Student: The target is an HTH gntR-type domain-containing protein from Xanthomonadales: MHGIHSKTTIAYTQVRRALQSGRYRPGQRIDPTTLAAEFKVSPTPVRLALHRLVGEGLVIDHARYGLQVPLLTEVALRDLYDWMDRLLRMACDIGVASTPHAPGELEPTTAPADVVKQTWKLFDAIAHATAHWSLHHAVRQTNDRLAPVRRAKHGLLDSLEEELAELTLHWQQRDLAALQTALHAYHARRIQAVPRIVAVMNERLNQASGFGD

The starting nanobody, numbered sequentially like the target, is: EVQLVESGGGVVQPGGSLRLSCAASGFTFSKYWMYWYRQAAGIERELIAAITRRGKALYVDSVKGRFTISRDNSENTMYLQMNSLRAEDTGLYYCARGRRGFTVTLTTSDIESWGQGTLVTVSS

Predicted complex (target, then binder):
């Protein structure tokens, strides 16, 4: 199937991955025509893909200025961290479904320093293991919204590898009580860092814009 | 060539102590997380403890409070102090090296190098 449906899915996947990796900055405009040229497709499937991302909260459709990466305020970021904390702790309360296939098993990877991707996979695996569709969907949406923040703040907090390893160990042992406590501490640490995280992201916007009038 | 050589295993009574050592060579020891695994007869290797490049120790629940992992980067050596030993601690203890940097999974698929193992027997 190589119609508009297939091209829309390709565009969606490519833009979603770019958002997760932090390729776009908060407030950056996303021009569907530029992307269509890049993907060597017409603009229609790109617009459809971008509006799917609008529905998922990863892109904002601004009435006057078009499609943009959402600006991230301190209030919004604090709310996202609090939400993810509650979702993941709820997943721990629900627990592992009776027949999970290799639940919590992360795909083998040769990228030893990619803490951001491994965090995304761990949180997705925790939610997936509940077999609770609505919870997993909410975790995935929130996970996608936080991924660029995790990339941008990588050097701002220390000991990220050790932190992730402790979470991973509790998950692999199915010590869900310890995992729940550690997930809460993980998010509390980030909630306290919100002003610094937002400052770093806003400073990158100022540096990238140059002053063109 | 990467080499990991365990020593210090032996026979001990329940409640006793042993100290295992792992001598490492053939790589920059300080840049790797290091691991202890154990294997009881008829069972797959299980993680016991890990130590990060910066010396932070991580333990599975069955040994927490009884075992202490440490490393001496100047001697390229990792240690496992085992106290309050129990019969279920009997097994072959392996030193292991993961990939450079962080390894997320605790399965053996991400372990790049293993030692030969040192046998610990806890019997009355």
């Amino acid at each position: 199937m190589h119609g508009i449906h297939s091209k829309t899915t390709i565009a969606y996947t490519q833009v979603r991955r770019a958002l997760q990796s932090g390729r776009y900055r908060p407030g950056q405009r996303i021009d569907p025509t530029t992307l269509a040229a890049e993907f060597k497709v017409s603009p229609t499937p790109v617009r459809l893909a971008l509006h799917r991302l609008v529905g998922e909260g990863l892109v904002i459709d601004h009435a006057r200025y078009g499609l943009q990466v959402p600006l991230l305020t301190e209030v919004a970021l604090r709310d996202l961290y609090d939400w993810m904390d509650r979702l993941l702790r709820m997943a721990c309360d629900i627990g592992v479904a009776s027949t999970p296939h290799a639940p919590g098993e992360l795909e083998p990877t040769t990228a030893p320093a990619d803490v951001v991707k491994q965090t995304w996979k761990l949180f997705d695996a925790i939610a997936h293991a509940t077999a609770h569709w609505s919870l997993h969907h909410a975790v995935r949406q929130t996970n996608d919204r936080l991924a660029p923040v995790r990339r941008a703040k990588h050097g701002l907090l220390d000991s990220l590898e050790e932190e992730l390893a402790e979470l991973t160990l509790h998950w692999q042992q199915r010590d869900l009580a310890a995992l729940q406590t550690a997930l809460h501490a993980y998010h509390a640490r980030r909630i306290q860092a919100v002003p610094r995280i937002v400052a770093v992201m806003n400073e990158r916007l100022n540096q990238a814009s140059g002053f063109g009038d | 060539e990467v080499q990991l050589v365990e020593s210090g295993g032996g026979v001990v009574q329940p409640g006793g102590s042993l100290r295992l050592s792992c001598a490492a060579s053939g790589f920059t020891f300080s840049k790797y997380w290091m691991y202890w695994y154990r294997q009881a007869a008829g069972i797959e290797r299980e993680l016991i403890a890990a130590i990060t490049r910066r010396g932070k120790a991580l333990y599975v629940d069955s040994v927490k409070g009884r075992f202490t992992i440490s490393r001496d980067n100047s001697e390229n050596t990792m240690y496992l102090q085992m106290n309050s030993l129990r019969a279920e601690d009997t097994g072959l203890y392996y030193c292991a090296r993961g990939r450079r940097g962080f390894t997320v999974t605790l399965t053996t698929s991400d372990i790049e190098s293993w030692g030969q193992g040192t046998l610990v027997t806890v019997s009355s």

Tutor: All structures and binding effects here are computed predictions, not experimental measurements.

Student: Binder L106 rests against target L169 and Q172. Could you check whether L106D gives the target a stronger predicted partner?

Tutor: No, a far weaker one. The mutant has no reliable pose. Aspartate probably loses the nonpolar contact with L169 and brings a charge that is costly to shield from water.

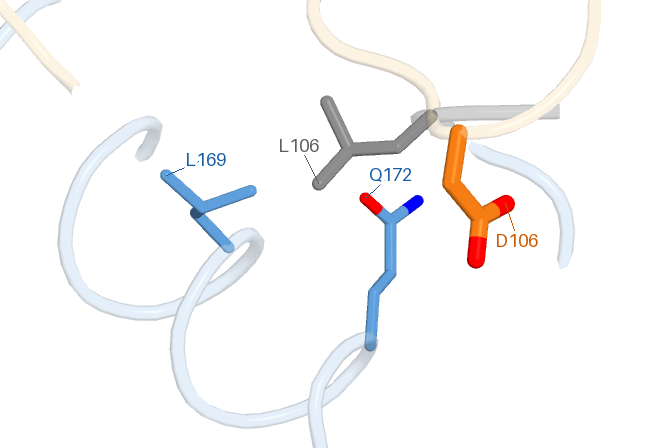
L106D beside target L169 and Q172, with the old side chain gray, the new one orange and target residues blue. Dashes in these pictures mark polar contacts in a single prediction; the text counts only contacts that most of the models share.

Student: Is L106Q, replacing the same leucine, expected to be favourable or unfavourable for binding?

Tutor: Unfavourable, and its placement is also uncertain. Neutral glutamine costs less than aspartate, which suggests that losing leucine's hydrophobic surface hurts and a negative charge adds to the penalty.

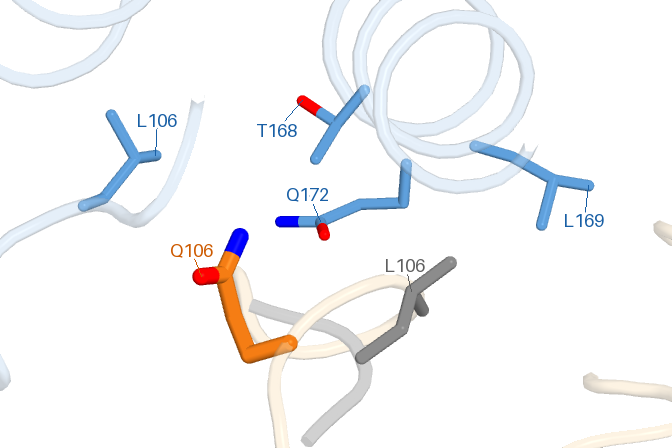
L106Q laid onto the starting pose, near target T168, L169 and Q172.

Student: Binder K56 lies against target E162 and forms a salt bridge with E166. Does K56V raise predicted binding?

Tutor: It doesn't; it lowers it. No dependable pose emerges, but a short, uncharged valine presumably cannot replace lysine's attraction to these glutamates.

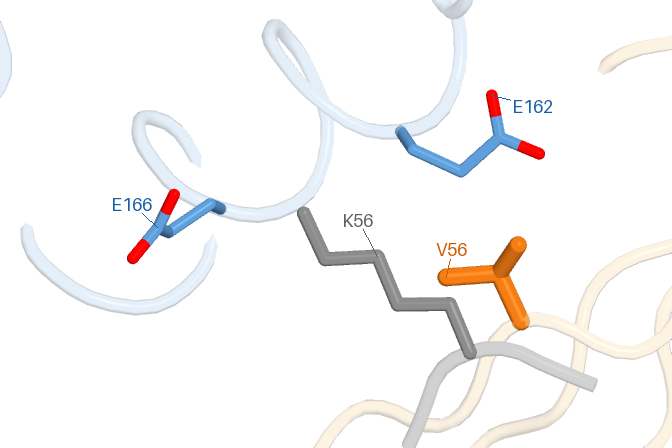
K56V with target E162 and E166.

Student: Binder R54 hydrogen-bonds to target S159 and pairs with E162, while binder R99 bonds to the backbone of target T109. Do R54S and R99Y together make a stronger partner?

Tutor: No, a weaker one is predicted, with its contacts unresolved. Removing positive charge near an acidic surface may be the cause, though neither change is tested alone.

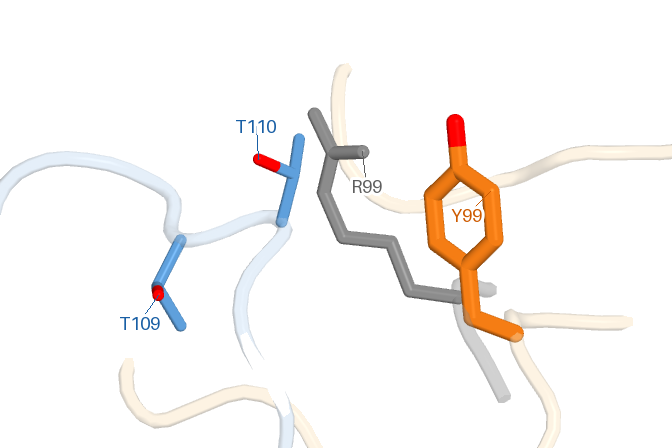
R99Y with target T109 and T110.

Student: Binder L58 touches target A165 and E166. Is L58V, combined with R54H at the arginine that pairs with E162, favourable or unfavourable?

Tutor: Strongly unfavourable in the prediction, which leaves the pose unsettled. Histidine is mostly neutral and valine has less reach than leucine, so both the salt bridge and the packing may suffer.

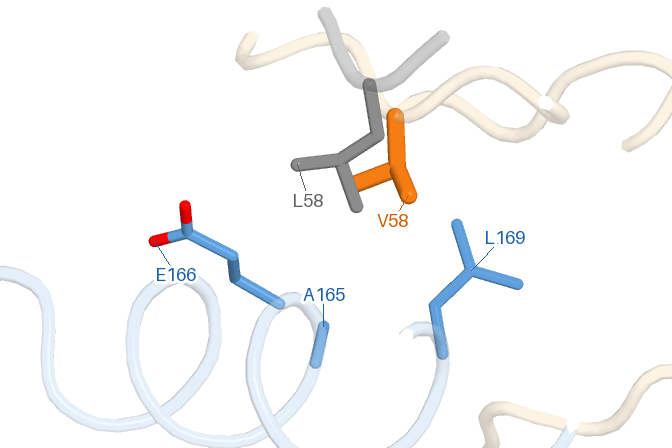
L58V with target A165, E166 and L169.

Student: Binder T52 sits against target E162 and hydrogen-bonds to it. Does T52K raise binding when R99Y again replaces the arginine bonded to target T109?

Tutor: It doesn't; predicted binding falls sharply, and the mutant cannot be placed reliably. Lysine complements glutamate in charge but may be too long for threonine's space. R99Y could share the blame.

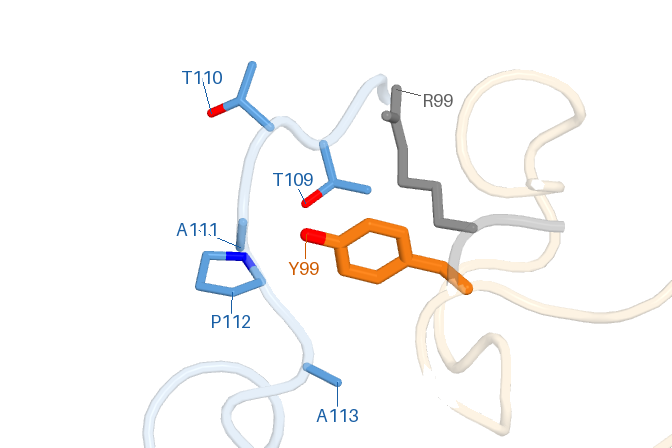
R99Y beside the target stretch from T109 to A113.

Student: Binder R53 and K56 form salt bridges with target E161 and E166, respectively. Could you check whether R53T with K56S makes a stronger partner?

Tutor: No, a much weaker one is expected. There is no trustworthy pose to inspect, but small hydroxyl side chains are probably poor substitutes for long, positive ones facing this acidic helix.

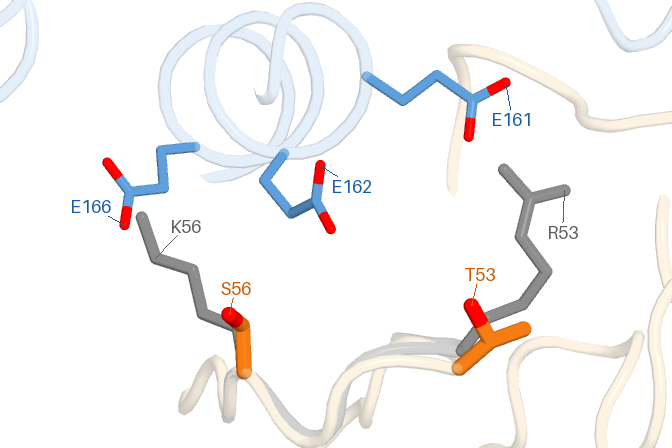
R53T and K56S laid onto the starting pose, near target E161, E162 and E166.

Student: L58Y replaces the leucine against target A165 and E166, and D110A replaces a binder aspartate that only grazes target P108 and T109. Is the pair favourable or unfavourable?

Tutor: Very unfavourable for modelled binding, with no clear pose. Tyrosine may crowd the helix, or D110 may support the binder's own loop; this mutant cannot separate those possibilities.

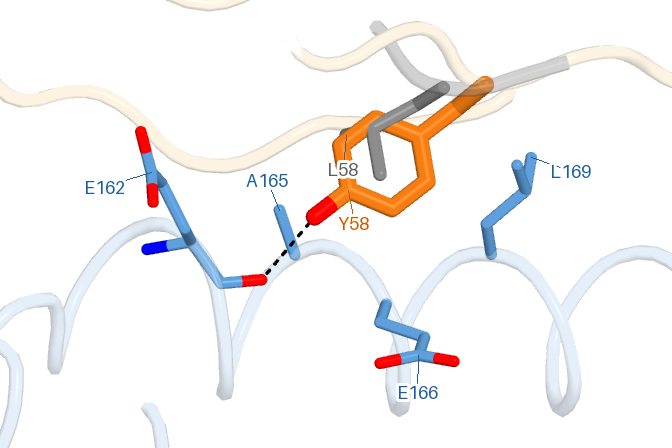
L58Y with target E162, A165, E166 and L169.

Student: Binder W33, in CDR1, lies across target E161, E162 and A165. Say whether W33K raises binding.

Tutor: It doesn't; computed binding drops steeply, and the arrangement becomes uncertain. Even beside glutamates, a positive charge apparently cannot make up for tryptophan's broad packing surface.

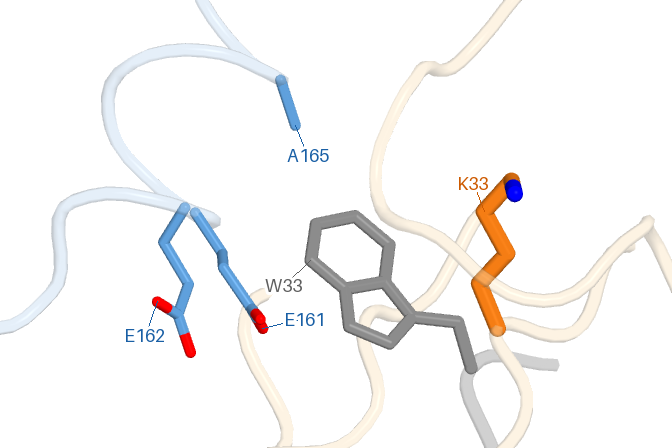
W33K with target E161, E162 and A165.

Student: T52R replaces the threonine bonded to target E162, and D110V the aspartate skimming target P108 and T109. Do they make a stronger partner?

Tutor: No, a far weaker predicted one, without a convincing pose. Both mutants with a long, positive residue at binder position 52 fare badly, hinting at limited room, though each carries another change. The starting sequence remains the best design so far.

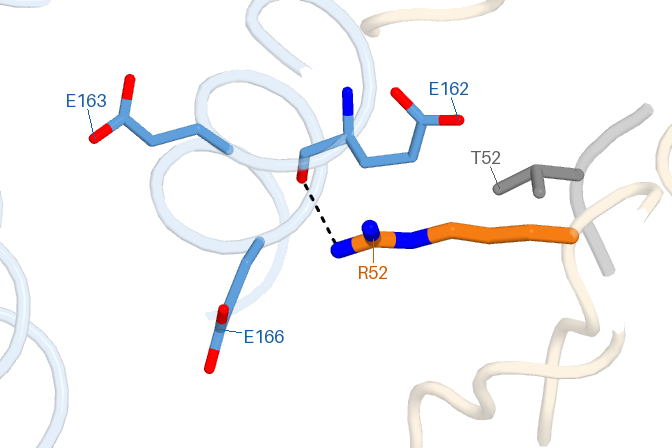
T52R with target E162, E163 and E166.

Student: Binder T105, in CDR3, makes only glancing contact with target Q172. Is T105P favourable or unfavourable?

Tutor: Strongly favourable in the prediction, so this becomes the best design so far. The P105 backbone hydrogen-bonds to Q172, and the pose shifts. Binder G101 and T103 gain backbone hydrogen bonds to target Q118, and binder K56 forms a salt bridge with target E162. In exchange, binder T52 stops packing against E162, binder R54 loses its bond to S159, and binder F102 leaves E161. Proline restricts the backbone, so it may hold CDR3 in a shape that fits the target.

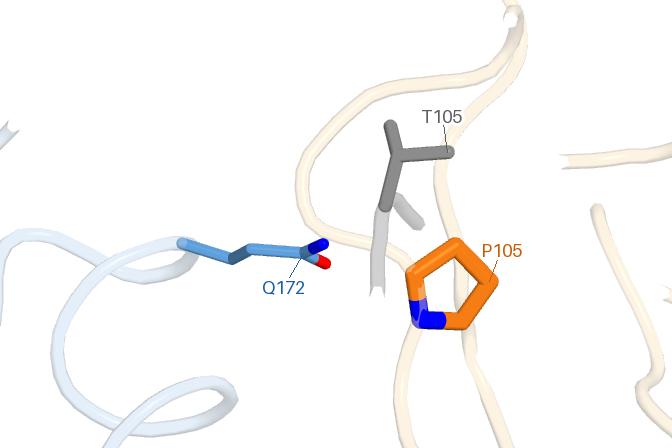
T105P with target Q172.

Student: Building on that design, does P105A, replacing the proline bonded to target Q172, raise binding?

Tutor: It doesn't; it lowers predicted binding. A105 has no lasting target contact, and the backbone bonds from binder G101 and T103 to target Q118 disappear. Binder K56 returns from target E162 to E166. Alanine has the same backbone carbonyl, so proline's rigidity is probably what matters.

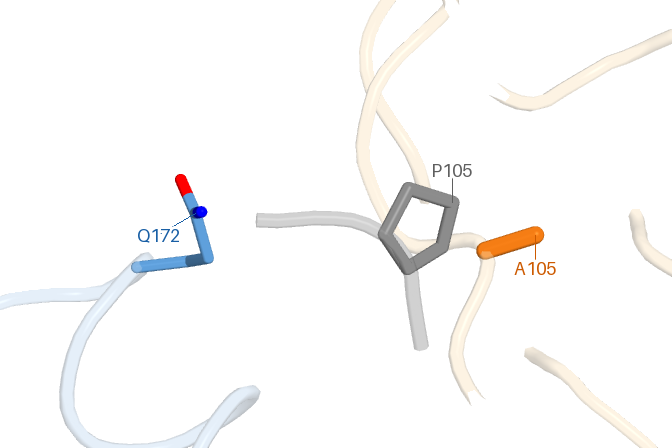
P105A with target Q172.

Student: With P105 kept, binder R100 just brushes target A113, while binder F102 rests on A113 and Q118. Could you check whether R100P with F102Q makes a stronger partner?

Tutor: Yes, a stronger one is predicted, and both changes join the best design so far. P100 makes a backbone-to-backbone hydrogen bond with A113, and Q102 hydrogen-bonds to Q118. Proline may steady the loop further while glutamine suits its polar neighbour, but neither can be credited alone.

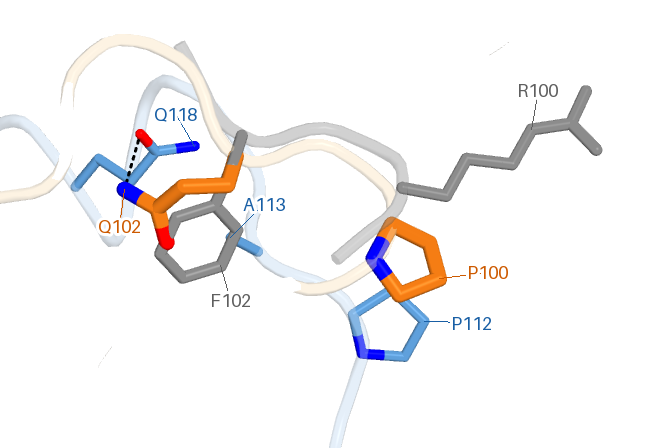
R100P and F102Q with target P112, A113 and Q118.

Student: Binder P100 now bonds to target A113, and binder V104 nestles against target A165 and T168. Is P100I with V104L favourable or unfavourable?

Tutor: Neither; it looks neutral in the prediction and is not carried forward. I100 keeps the backbone bond and touches target P112. L104 keeps valine's contacts and reaches target L169, while binder L58 gains packing against A165 and L169. The extra contacts bring no gain, and the structure does not show why.

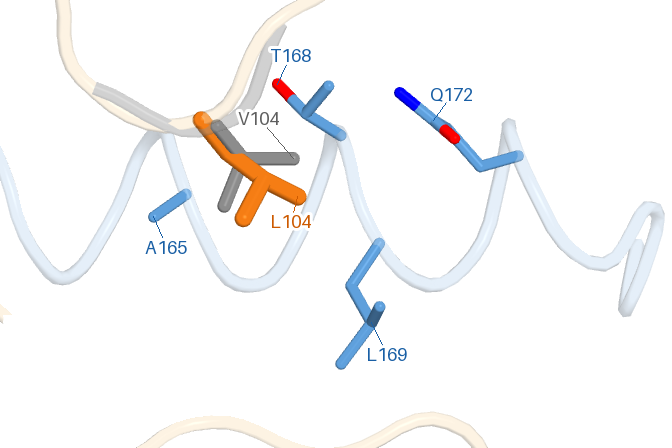
V104L with target A165, T168, L169 and Q172.

Student: In the best design so far, binder W33 covers target E161 and A165. Does W33N raise binding?

Tutor: It doesn't; modelled binding falls. N33 scarcely reaches E161, and binder K56 loses its salt bridge to target E162, although binder L58 and T103 pick up contact with A165. As with lysine, the likely problem is losing the large ring.

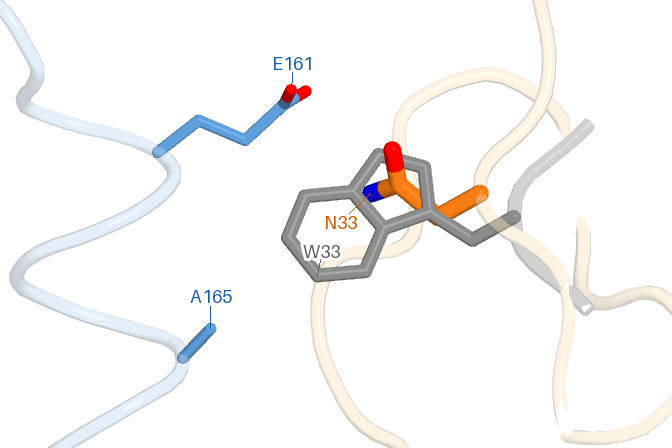
W33N with target E161 and A165.

Student: Returning to the binder proline bonded to target Q172, does P105R make a stronger partner than the best design so far?

Tutor: No, a far weaker one is predicted. R105 finds no stable contact, and the pose moves. Binder T52 and R54 recover their starting hydrogen bonds to target E162 and S159, but binder K56, D61 and P100 lose their bonds to target E162, Q173 and A113, respectively. This again suggests that P105 organizes the interface well beyond its own position.

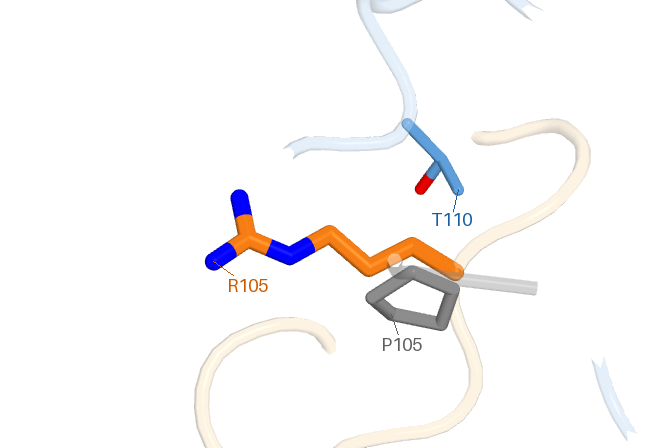
P105R with target T110.

Student: Binder T103 bonds to target Q118 through both backbone and side chain, and leans on target E161. Is T103G favourable or unfavourable together with P100D, at the proline bonded to target A113?

Tutor: Unfavourable for predicted binding. Both positions keep their backbone bonds, and D100 touches target P112, but threonine's side-chain contacts vanish and binder W33 loses its packing against E161. Those losses, a looser loop or the added negative charge could each contribute.

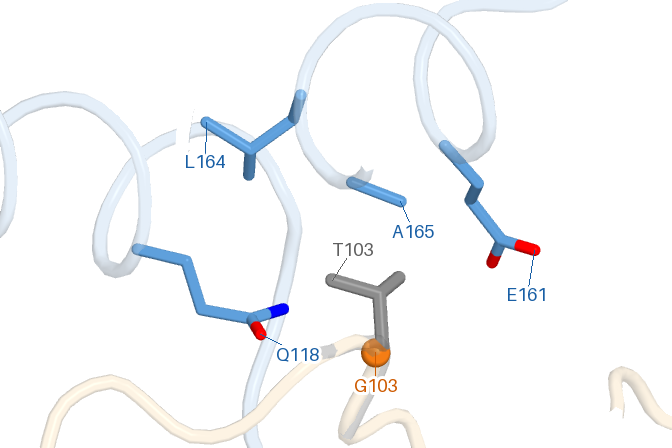
T103G with target Q118, E161, L164 and A165.

Student: Which design comes out best overall?

Tutor: The one carrying R100P, F102Q and T105P, which has a confidently modelled interface and is predicted to bind far better than the start: EVQLVESGGGVVQPGGSLRLSCAASGFTFSKYWMYWYRQAAGIERELIAAITRRGKALYVDSVKGRFTISRDNSENTMYLQMNSLRAEDTGLYYCARGRPGQTVPLTTSDIESWGQGTLVTVSS

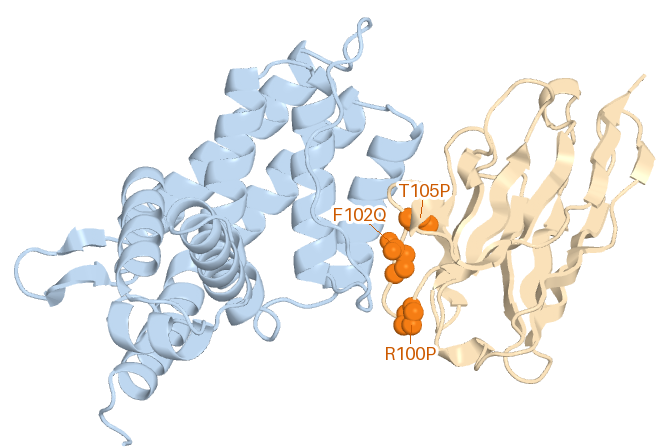
The final complex, with the target pale blue, the binder pale orange and side chains that differ from the start as orange spheres.

Student: What does this target want from a binder?

Tutor: The predictions favour a CDR3 whose backbone hydrogen-bonds to target A113, Q118 and Q172. Proline at binder position 105 has the clearest support, beating threonine, alanine and arginine. P100 and Q102 help as a pair, though isoleucine at 100 is tolerated alongside leucine at 104. Binder T103 offers a hydroxyl to Q118. Positions 104 and 106 suit hydrophobic side chains: V104 meets target A165 and T168, and L106 ends up against target K121, L122 and A125.

At the target's acidic helix, they favour a broad aromatic at binder position 33 and positive side chains at 53 and 56, paired with target E161 and E162. They disfavour polar replacements for W33 or L106, stripping positive charge from CDR2, and giving up P105. Less certainly, because the changes come in pairs, they also argue against long side chains at 52, resizing L58 and glycine at 103.